# A nanobody against a DUF2087 domain: reading the interface one side chain at a time

Let's begin with a glutamate. It sits on a strand of our target, a DUF2087 domain-containing protein from Dermacoccaceae, in a patch rich in arginines, and our starting nanobody meets it through charge, packing and a hydrogen bond all at once.

Here is the target: MTTPLERIVRREPRLATFVHDGRLTRIPRRPAVAAKLYAATAAELTPEVTMSETEINNLLRPIWSDVSTLRRALVDHGHLRRSADGSRYERSDSTGG

And here is the starting nanobody: QVQLQESGGGLVQPGGSLRLSCAASGSISGISTMGWYRQAPGKQRELVAAILIGGSANYADSVKGRFTISRDNAKNTVYLQMNSLKPEDTAVYYCTAREFFSLDKYWGQGTQVTVSS

A model of the two together, with the target as the first chain:
Amino acid sequence: MTTPLERIVRREPRLATFVHDGRLTRIPRRPAVAAKLYAATAAELTPEVTMSETEINNLLRPIWSDVSTLRRALVDHGHLRRSADGSRYERSDSTGG
Amino acid sequence: QVQLQESGGGLVQPGGSLRLSCAASGSISGISTMGWYRQAPGKQRELVAAILIGGSANYADSVKGRFTISRDNAKNTVYLQMNSLKPEDTAVYYCTAREFFSLDKYWGQGTQVTVSS
Repeated sequence: MTTPLERIVRREPRLATFVHDGRLTRIPRRPAVAAKLYAATAAELTPEVTMSETEINNLLRPIWSDVSTLRRALVDHGHLRRSADGSRYERSDSTGG
Repeated sequence: QVQLQESGGGLVQPGGSLRLSCAASGSISGISTMGWYRQAPGKQRELVAAILIGGSANYADSVKGRFTISRDNAKNTVYLQMNSLKPEDTAVYYCTAREFFSLDKYWGQGTQVTVSS
């Protein structure tokens, strides 16, 4: 079984330079490269599925250990929408239309 | 509530093309997915194509390479470009929309597409 990070790098080979021993060593500092990481990460999420914060954290943990930072980045970049009460998340892919 | 209005259906010869449009109106700030289903006589309604607000799309295998879904978020309108039409594409085509965090879809009234002589 391929890991989520392996699938992410397959989608975006440029990210391979940030992966060592099957682990992401850092979030890319360049915004354009970080944006590619976020888009490739979001592609791992099933469309039209509503997730609790715990469920989304469990899906992101294999990708990056600071799950709250990654989750917030996905929301800020429009890949994930957070419900008004903050309890639910869903894939949106709303970046740049 | 969201209202959906389809247009662009009609009669076309095999190998021809049609472009379906569907405009959403009403309380539309929370639409996550728009799409098209179709139903031929005596068959179950089936997904044709769906598109997320950010442009990610998926298609039924029977239409891949021939149909293209697109979306204009400023106009709250979804389009289905249907090329290389075949008699088996004959059906009523329904526009759909789904709000974020909803289990249900809104449905249009449907538009007839007939591919024949």

Every structure and every effect on binding we discuss is a computational prediction, with no measurement behind it. Numbering runs sequentially along each chain, without an antibody numbering scheme.

That glutamate is the target's E90. It shares the strands with R81, R82, Y89 and R91, while P47, E48 and D93 lie in nearby loops. The nanobody brings CDR3 to the strands, CDR2 to P47 and D93, and CDR1 to E48. In each round, a script makes substitutions in the running best, and we compare the two designs.

## CDR3 on the strands, with CDR2 alongside

We start with F101W. Carrying it, the modelled complex appears less stable than the running best. The binder's F101, in CDR3, lies against the target's R81, R82, S83, R88, Y89 and E90, and its backbone hydrogen-bonds to E90. With tryptophan, the model cannot settle on a pose. The larger ring system may simply not fit this surface.

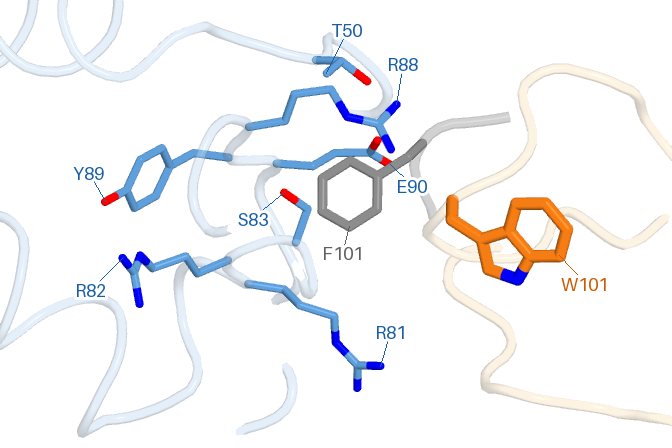
F101W overlaid on the earlier pose near R81, Y89 and E90, with the old side chain gray, the new one orange and target residues blue. Each close-up shows one of several predicted models, with close polar atoms joined by dashes; the text goes by what most predictions agree on, which may be fewer bonds.

Per the model, R98Y moves binding downward. The binder's R98, also in CDR3, forms a salt bridge with the target's E90. Tyrosine can donate a hydrogen bond but has no positive charge, which may be why no reliable complex emerges.

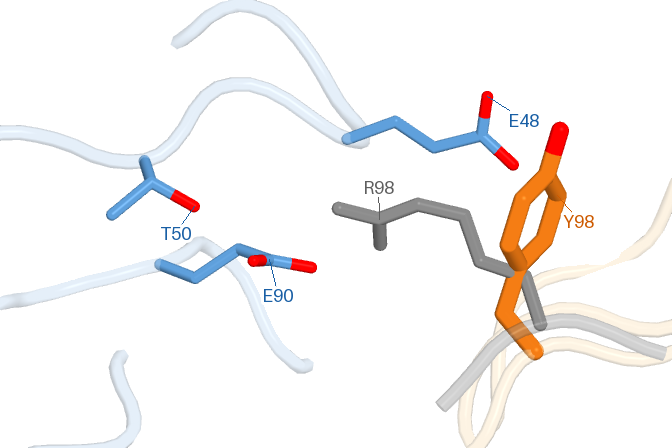
R98Y overlaid on the earlier pose, with the target's E48, T50 and E90.

The F100G variant shows reduced predicted binding. The binder's F100 rests on the target's R81, E90 and S92, and without it the placement is uncertain. Glycine removes the whole ring and makes CDR3 more flexible, and either could contribute.

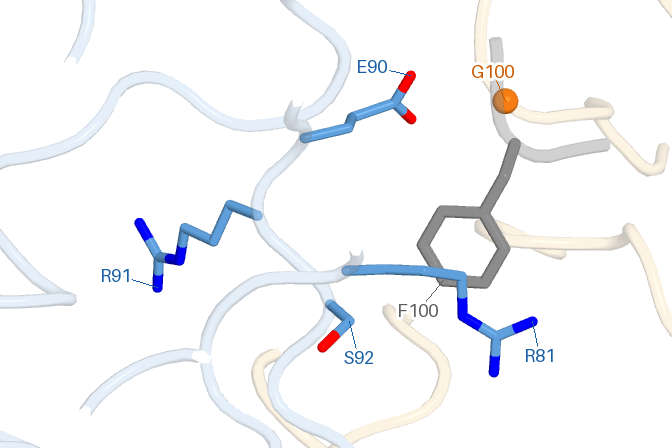
F100G overlaid on the earlier pose, with the target's R81, E90 and S92.

With F101Q, the predicted complex looks less stable than the running best, and its geometry is unresolved. Glutamine offers hydrogen bonds, which might seem apt for such a polar site. But arginine and glutamate have aliphatic stems that a flat ring can cover, and a flexible amide probably covers them poorly.

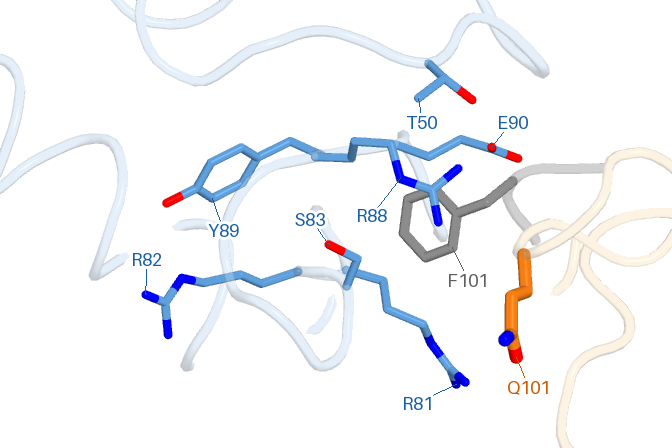
F101Q overlaid on the earlier pose, with the target's R81, R88, Y89 and E90.

After G54N/R98K, modelled binding goes down. The binder's G54, in CDR2, makes a backbone-to-backbone hydrogen bond with the target's D93, and R98 pairs with E90. Lysine keeps the charge with less reach, while asparagine adds a side chain where there was none. We get no dependable pose, and cannot divide the blame.

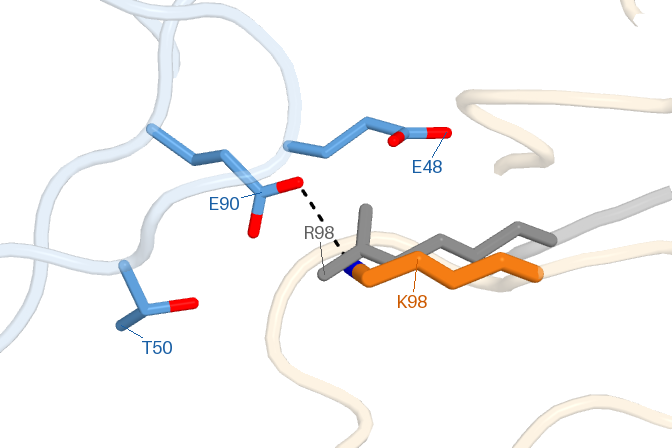
The R98K substitution, with the target's E48, T50 and E90.

The S56G variant is predicted to bind more weakly. In CDR2, the binder's S56 hydrogen-bonds to the target's D93. Glycine has no hydroxyl to offer an aspartate and may loosen the loop too. The model is left unsure how the proteins meet.

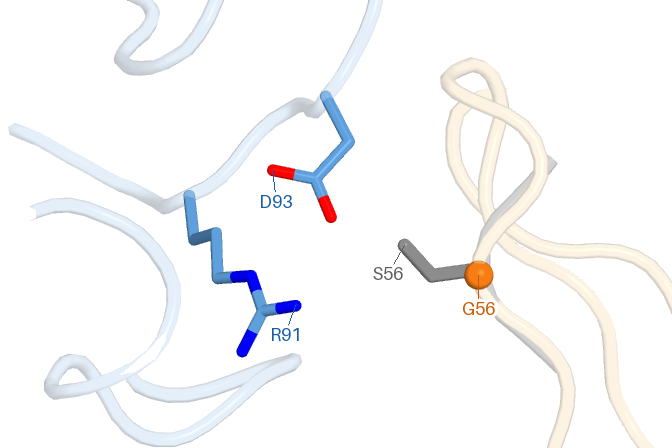
S56G overlaid on the earlier pose, with the target's R91 and D93.

Carrying F101L, the computed complex appears less stable than the running best. Leucine is hydrophobic, like the phenylalanine spread across the target's strands, but it is smaller and branched, and it yields no trustworthy pose. Hydrophobicity alone does not seem to be enough.

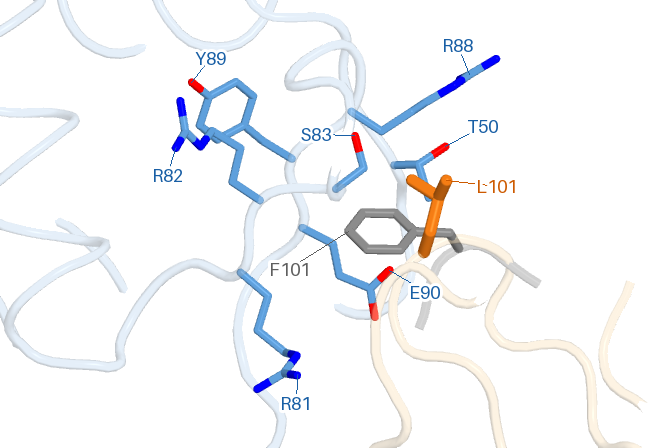
F101L, with the target's R81, R82, Y89 and E90.

Per the model, S56P lowers binding, and the docking is again in doubt. Proline lacks the hydroxyl that serine can present to the target's D93, and also has no backbone NH. A flexible replacement and a rigid one have now both fallen short, so their shared loss of the hydroxyl is a plausible cause.

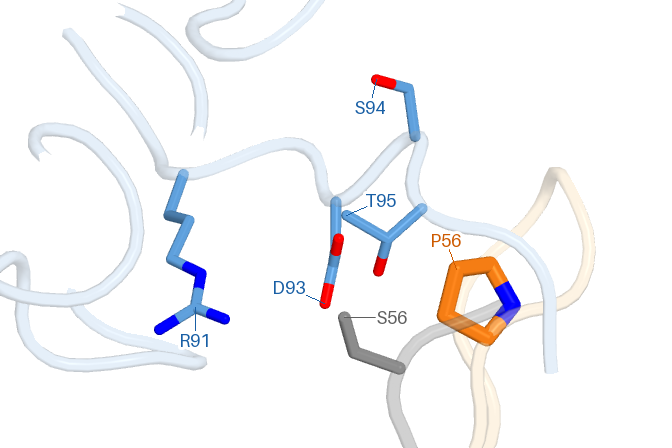
S56P, with the target's R91, D93 and S94.

The R98E variant shows weaker binding in the prediction. Where arginine pairs with the target's E90, we now have an acid facing an acid. Repulsion is a reasonable guess, though there is no credible structure in which to check it.

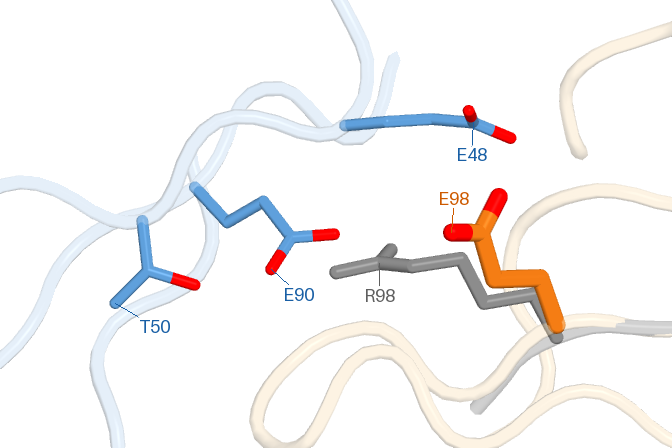
R98E overlaid on the earlier pose, with the target's E48, T50 and E90.

With S29R/F101R, the modelled complex looks less stable than the running best. The binder's S29, in CDR1, has no lasting contact to lose, whereas replacing F101 trades a well-packed ring for a positive charge near the target's R81, R82 and R88. No clear pose results. Earlier rounds make position 101 the likelier culprit, but S29R is not tested alone.

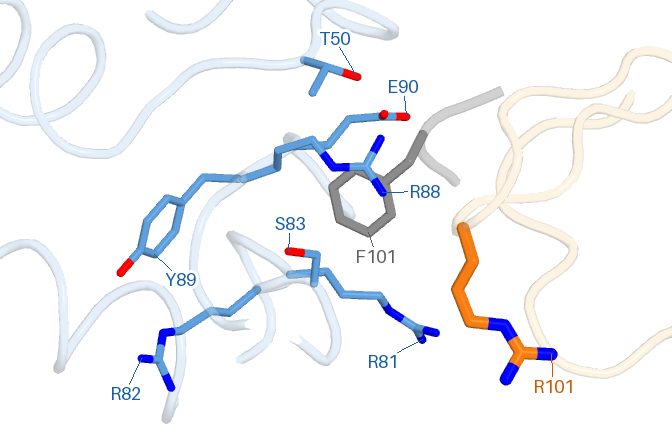
F101R overlaid on the earlier pose, with the target's R81, R82, R88 and E90.

## Around the acidic side chains

After E99R, predicted binding moves upward, and this variant becomes the running best. The binder's E99, in CDR3, has no consistent contact with the target, and the arginine only grazes E90. The new bonds are elsewhere: the binder's Y37 hydrogen-bonds to the target's E48, and R98 to the target's T50. Reversing a charge near an acidic patch may help the loop settle, so the benefit could be largely indirect.

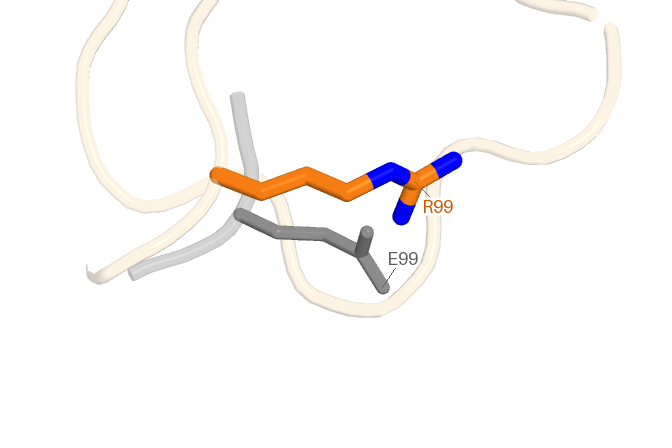
E99R, with no target residue close enough to be drawn.

The G54A variant shows sharply reduced predicted binding. The backbone of the binder's G54 hydrogen-bonds to the target's D93, and adding a single methyl group leaves the model without a convincing complex. The loop may need a backbone conformation that favors glycine, or there may be no room for a side chain.

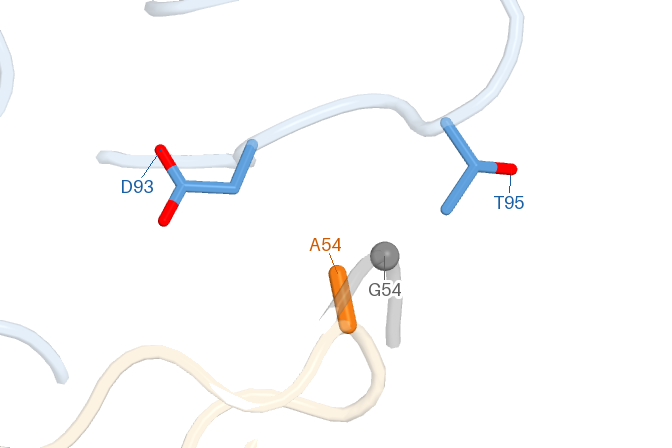
G54A, with the target's D93 and T95.

Carrying A50L/N58G, the modelled complex appears far more stable than the running best, so we keep both substitutions alongside E99R. Both are in the binder's CDR2. A50 only brushes the target's E48, while leucine packs against it, plausibly filling a gap beside the glutamate's stem. N58 rests on the target's P47, and glycine gives that contact up. Meanwhile the binder's I53 comes to lie against the target's S94, and the Y37 bond to E48 disappears. The leucine is a tempting explanation, but the gain belongs to the pair.

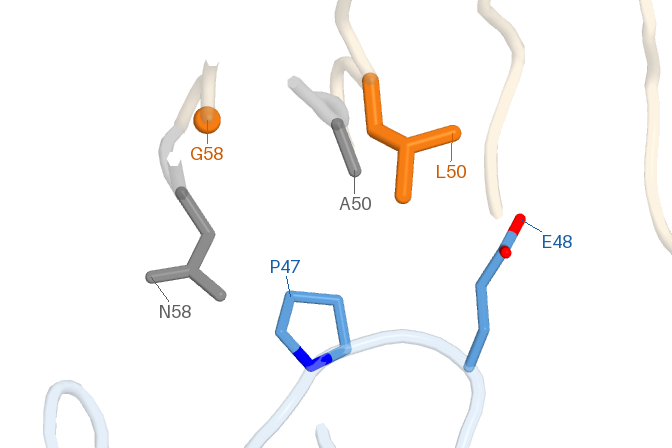
A50L/N58G, with the target's P47 and E48.

Per the model, G54A on this new background sends binding steeply downward. Glycine still makes its backbone bond to the target's D93, and alanine again gives no settled arrangement. Seeing this on two backgrounds suggests a constraint local to the loop.

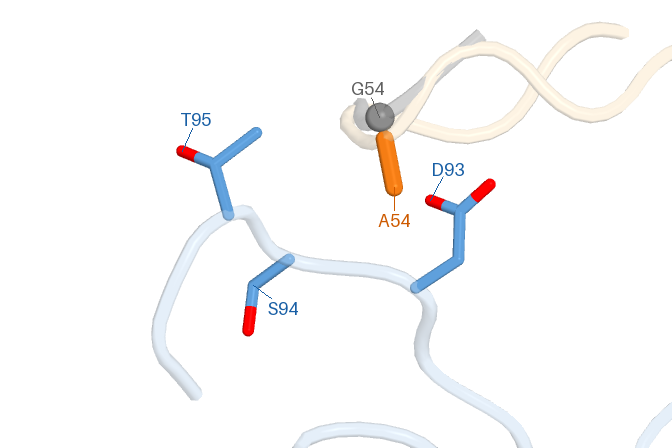
G54A overlaid on the earlier pose, with the target's D93, S94 and T95.

The T33N/F100E variant shows much weaker computed binding, with no pose we can rely on. In CDR1, the binder's T33 both hydrogen-bonds to the target's E48 and packs against it. Asparagine keeps the polarity but changes the shape. In CDR3, glutamate replaces the ring lying on R81, E90 and S92, and might repel E90. Either substitution could be responsible.

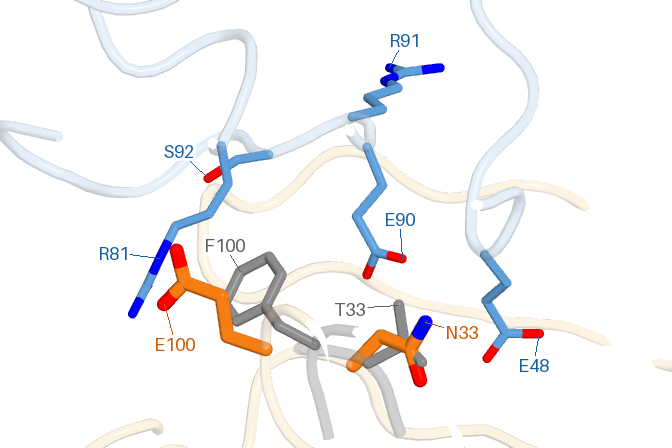
T33N/F100E overlaid on the earlier pose, with the target's E48, R81, E90 and S92.

With D104S, the predicted complex looks more stable than the running best, and we carry the substitution forward. Neither aspartate nor serine at this CDR3 position holds a contact with the target, so the contacts do not explain the gain. As with E99R, the binder loses a negative charge, which might suit a site containing E48, E90 and D93.

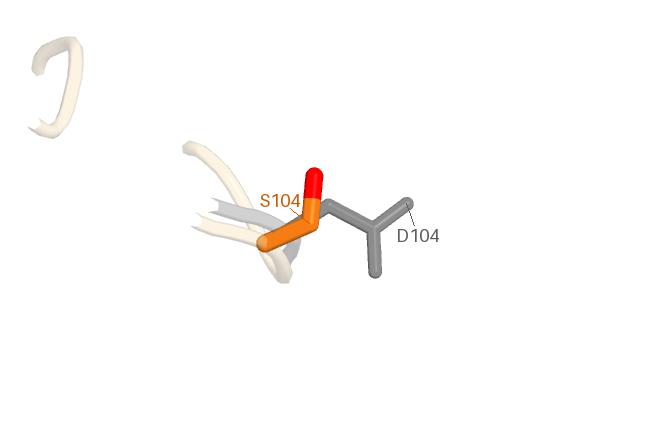
D104S, with no target residue near enough to be drawn.

## CDR2 between the target's P47 and D93

After L52D/G54M, modelled binding drops a long way. In the running best, the binder's L52 nestles against the target's P47, R91, S92 and D93, and the G54 backbone bonds to D93. The variant puts an acid near that aspartate and a long side chain on position 54, and it cannot be placed with any assurance. Alanine at 54 is already very costly, so we learn little about L52D itself.

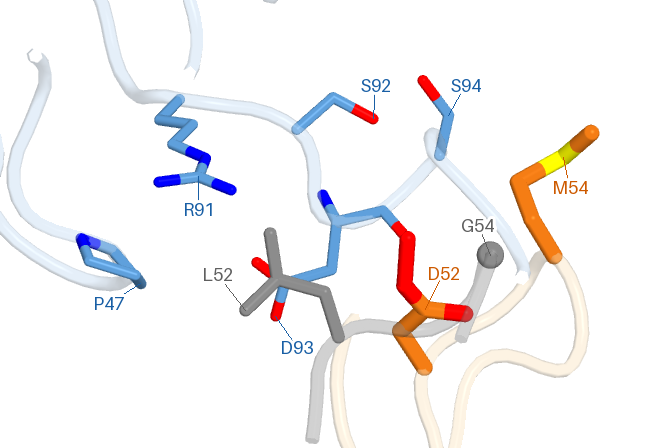
L52D/G54M, with the target's P47, R91, S92 and D93.

The L52E variant shows reduced predicted binding, and here we have a structure to read. Glutamate still packs against the target's P47 and D93, and swaps leucine's packing on R91 and S92 for a salt bridge with R91. But it also brings its charge close to D93. The backbone bonds from the binder's G54 and G55 to D93 give way to a backbone-to-backbone bond from G54, while R98 gains a bond to the target's E48 backbone. The new salt bridge apparently cannot pay for the repulsion and the disturbed loop.

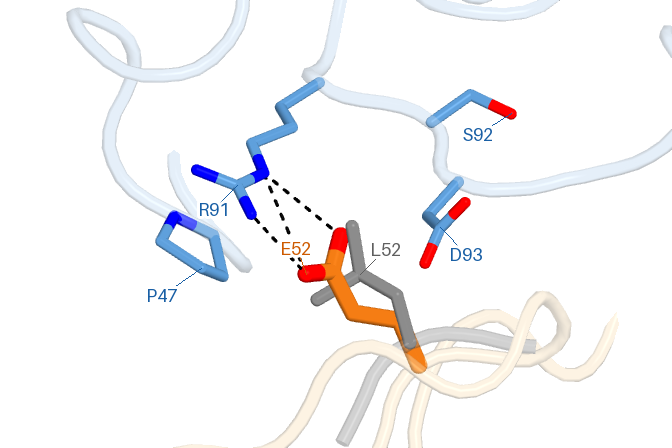
L52E, with the target's P47, R91, S92 and D93.

Carrying L52T/K105L, the computed complex appears far less stable than the running best. Threonine keeps contact with the target's P47 and D93 and adds a hydrogen bond to D93, but loses the packing on R91 and S92. In CDR3, the binder's K105 forms a salt bridge with the target's E48, whereas leucine makes no stable contact. The binder's S56 gains a bond to R91, yet L50 comes off E48, and G54 and G55 lose their backbone bonds to D93. The hold on both acids seems to weaken, though we cannot separate the two substitutions.

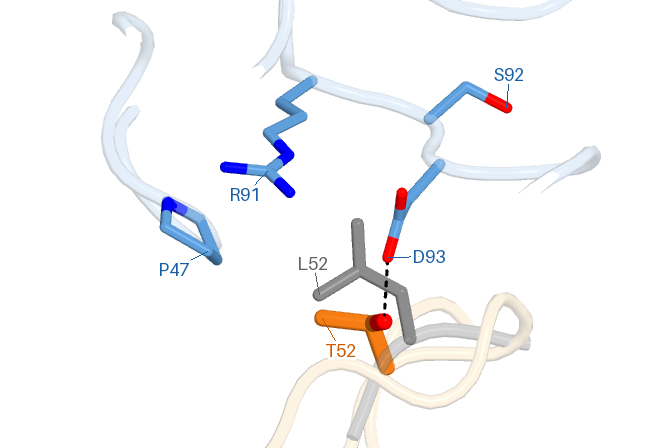
The L52T substitution, with the target's P47, R91, S92 and D93.

## The interface as a whole

The best design carries A50L/N58G/E99R/D104S. It is predicted to bind far better than the starting nanobody, and the model is confident of its interface.

Its sequence is: QVQLQESGGGLVQPGGSLRLSCAASGSISGISTMGWYRQAPGKQRELVALILIGGSAGYADSVKGRFTISRDNAKNTVYLQMNSLKPEDTAVYYCTARRFFSLSKYWGQGTQVTVSS

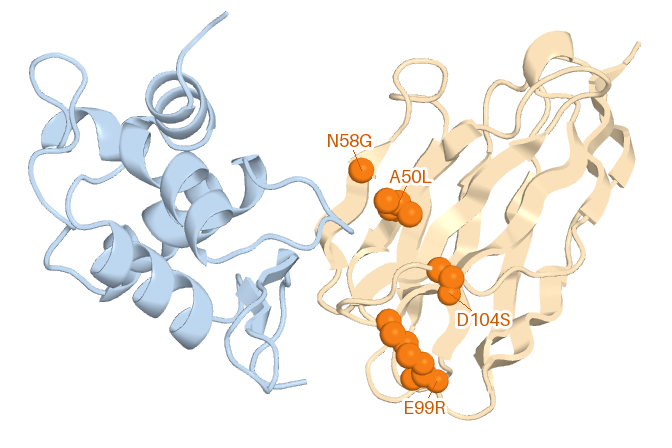
The whole final complex, with the target pale blue, the binder pale orange and the side chains that differ from the start as orange spheres.

So what does this target want? On the strands around its E90, the predictions favor flat rings and a positive partner: the binder's F100 and F101 for packing, and R98 for the salt bridge. At position 101, the larger aromatic, the aliphatic and the polar replacement all score below phenylalanine.

Around the target's D93, they favor a compact loop that presents its backbone, from the binder's I53 through S56. That means glycine at 54, serine with its hydroxyl at 56, and a hydrophobic leucine at 52 reaching across to the target's P47 and R91.

At the target's E48, the favored design combines a hydrogen bond from T33, packing from L50 and a positive charge from K105, with L50 accompanied by G58. These residues are only changed in pairs, so their individual worth is less certain.

Finally, the predictions favor shedding the CDR3 acids at 99 and 104, even though neither holds a contact. They argue against trading the phenylalanines away, giving position 54 a side chain, or putting an acid beside the target's E90 or D93, even when a nearby arginine offers a salt bridge.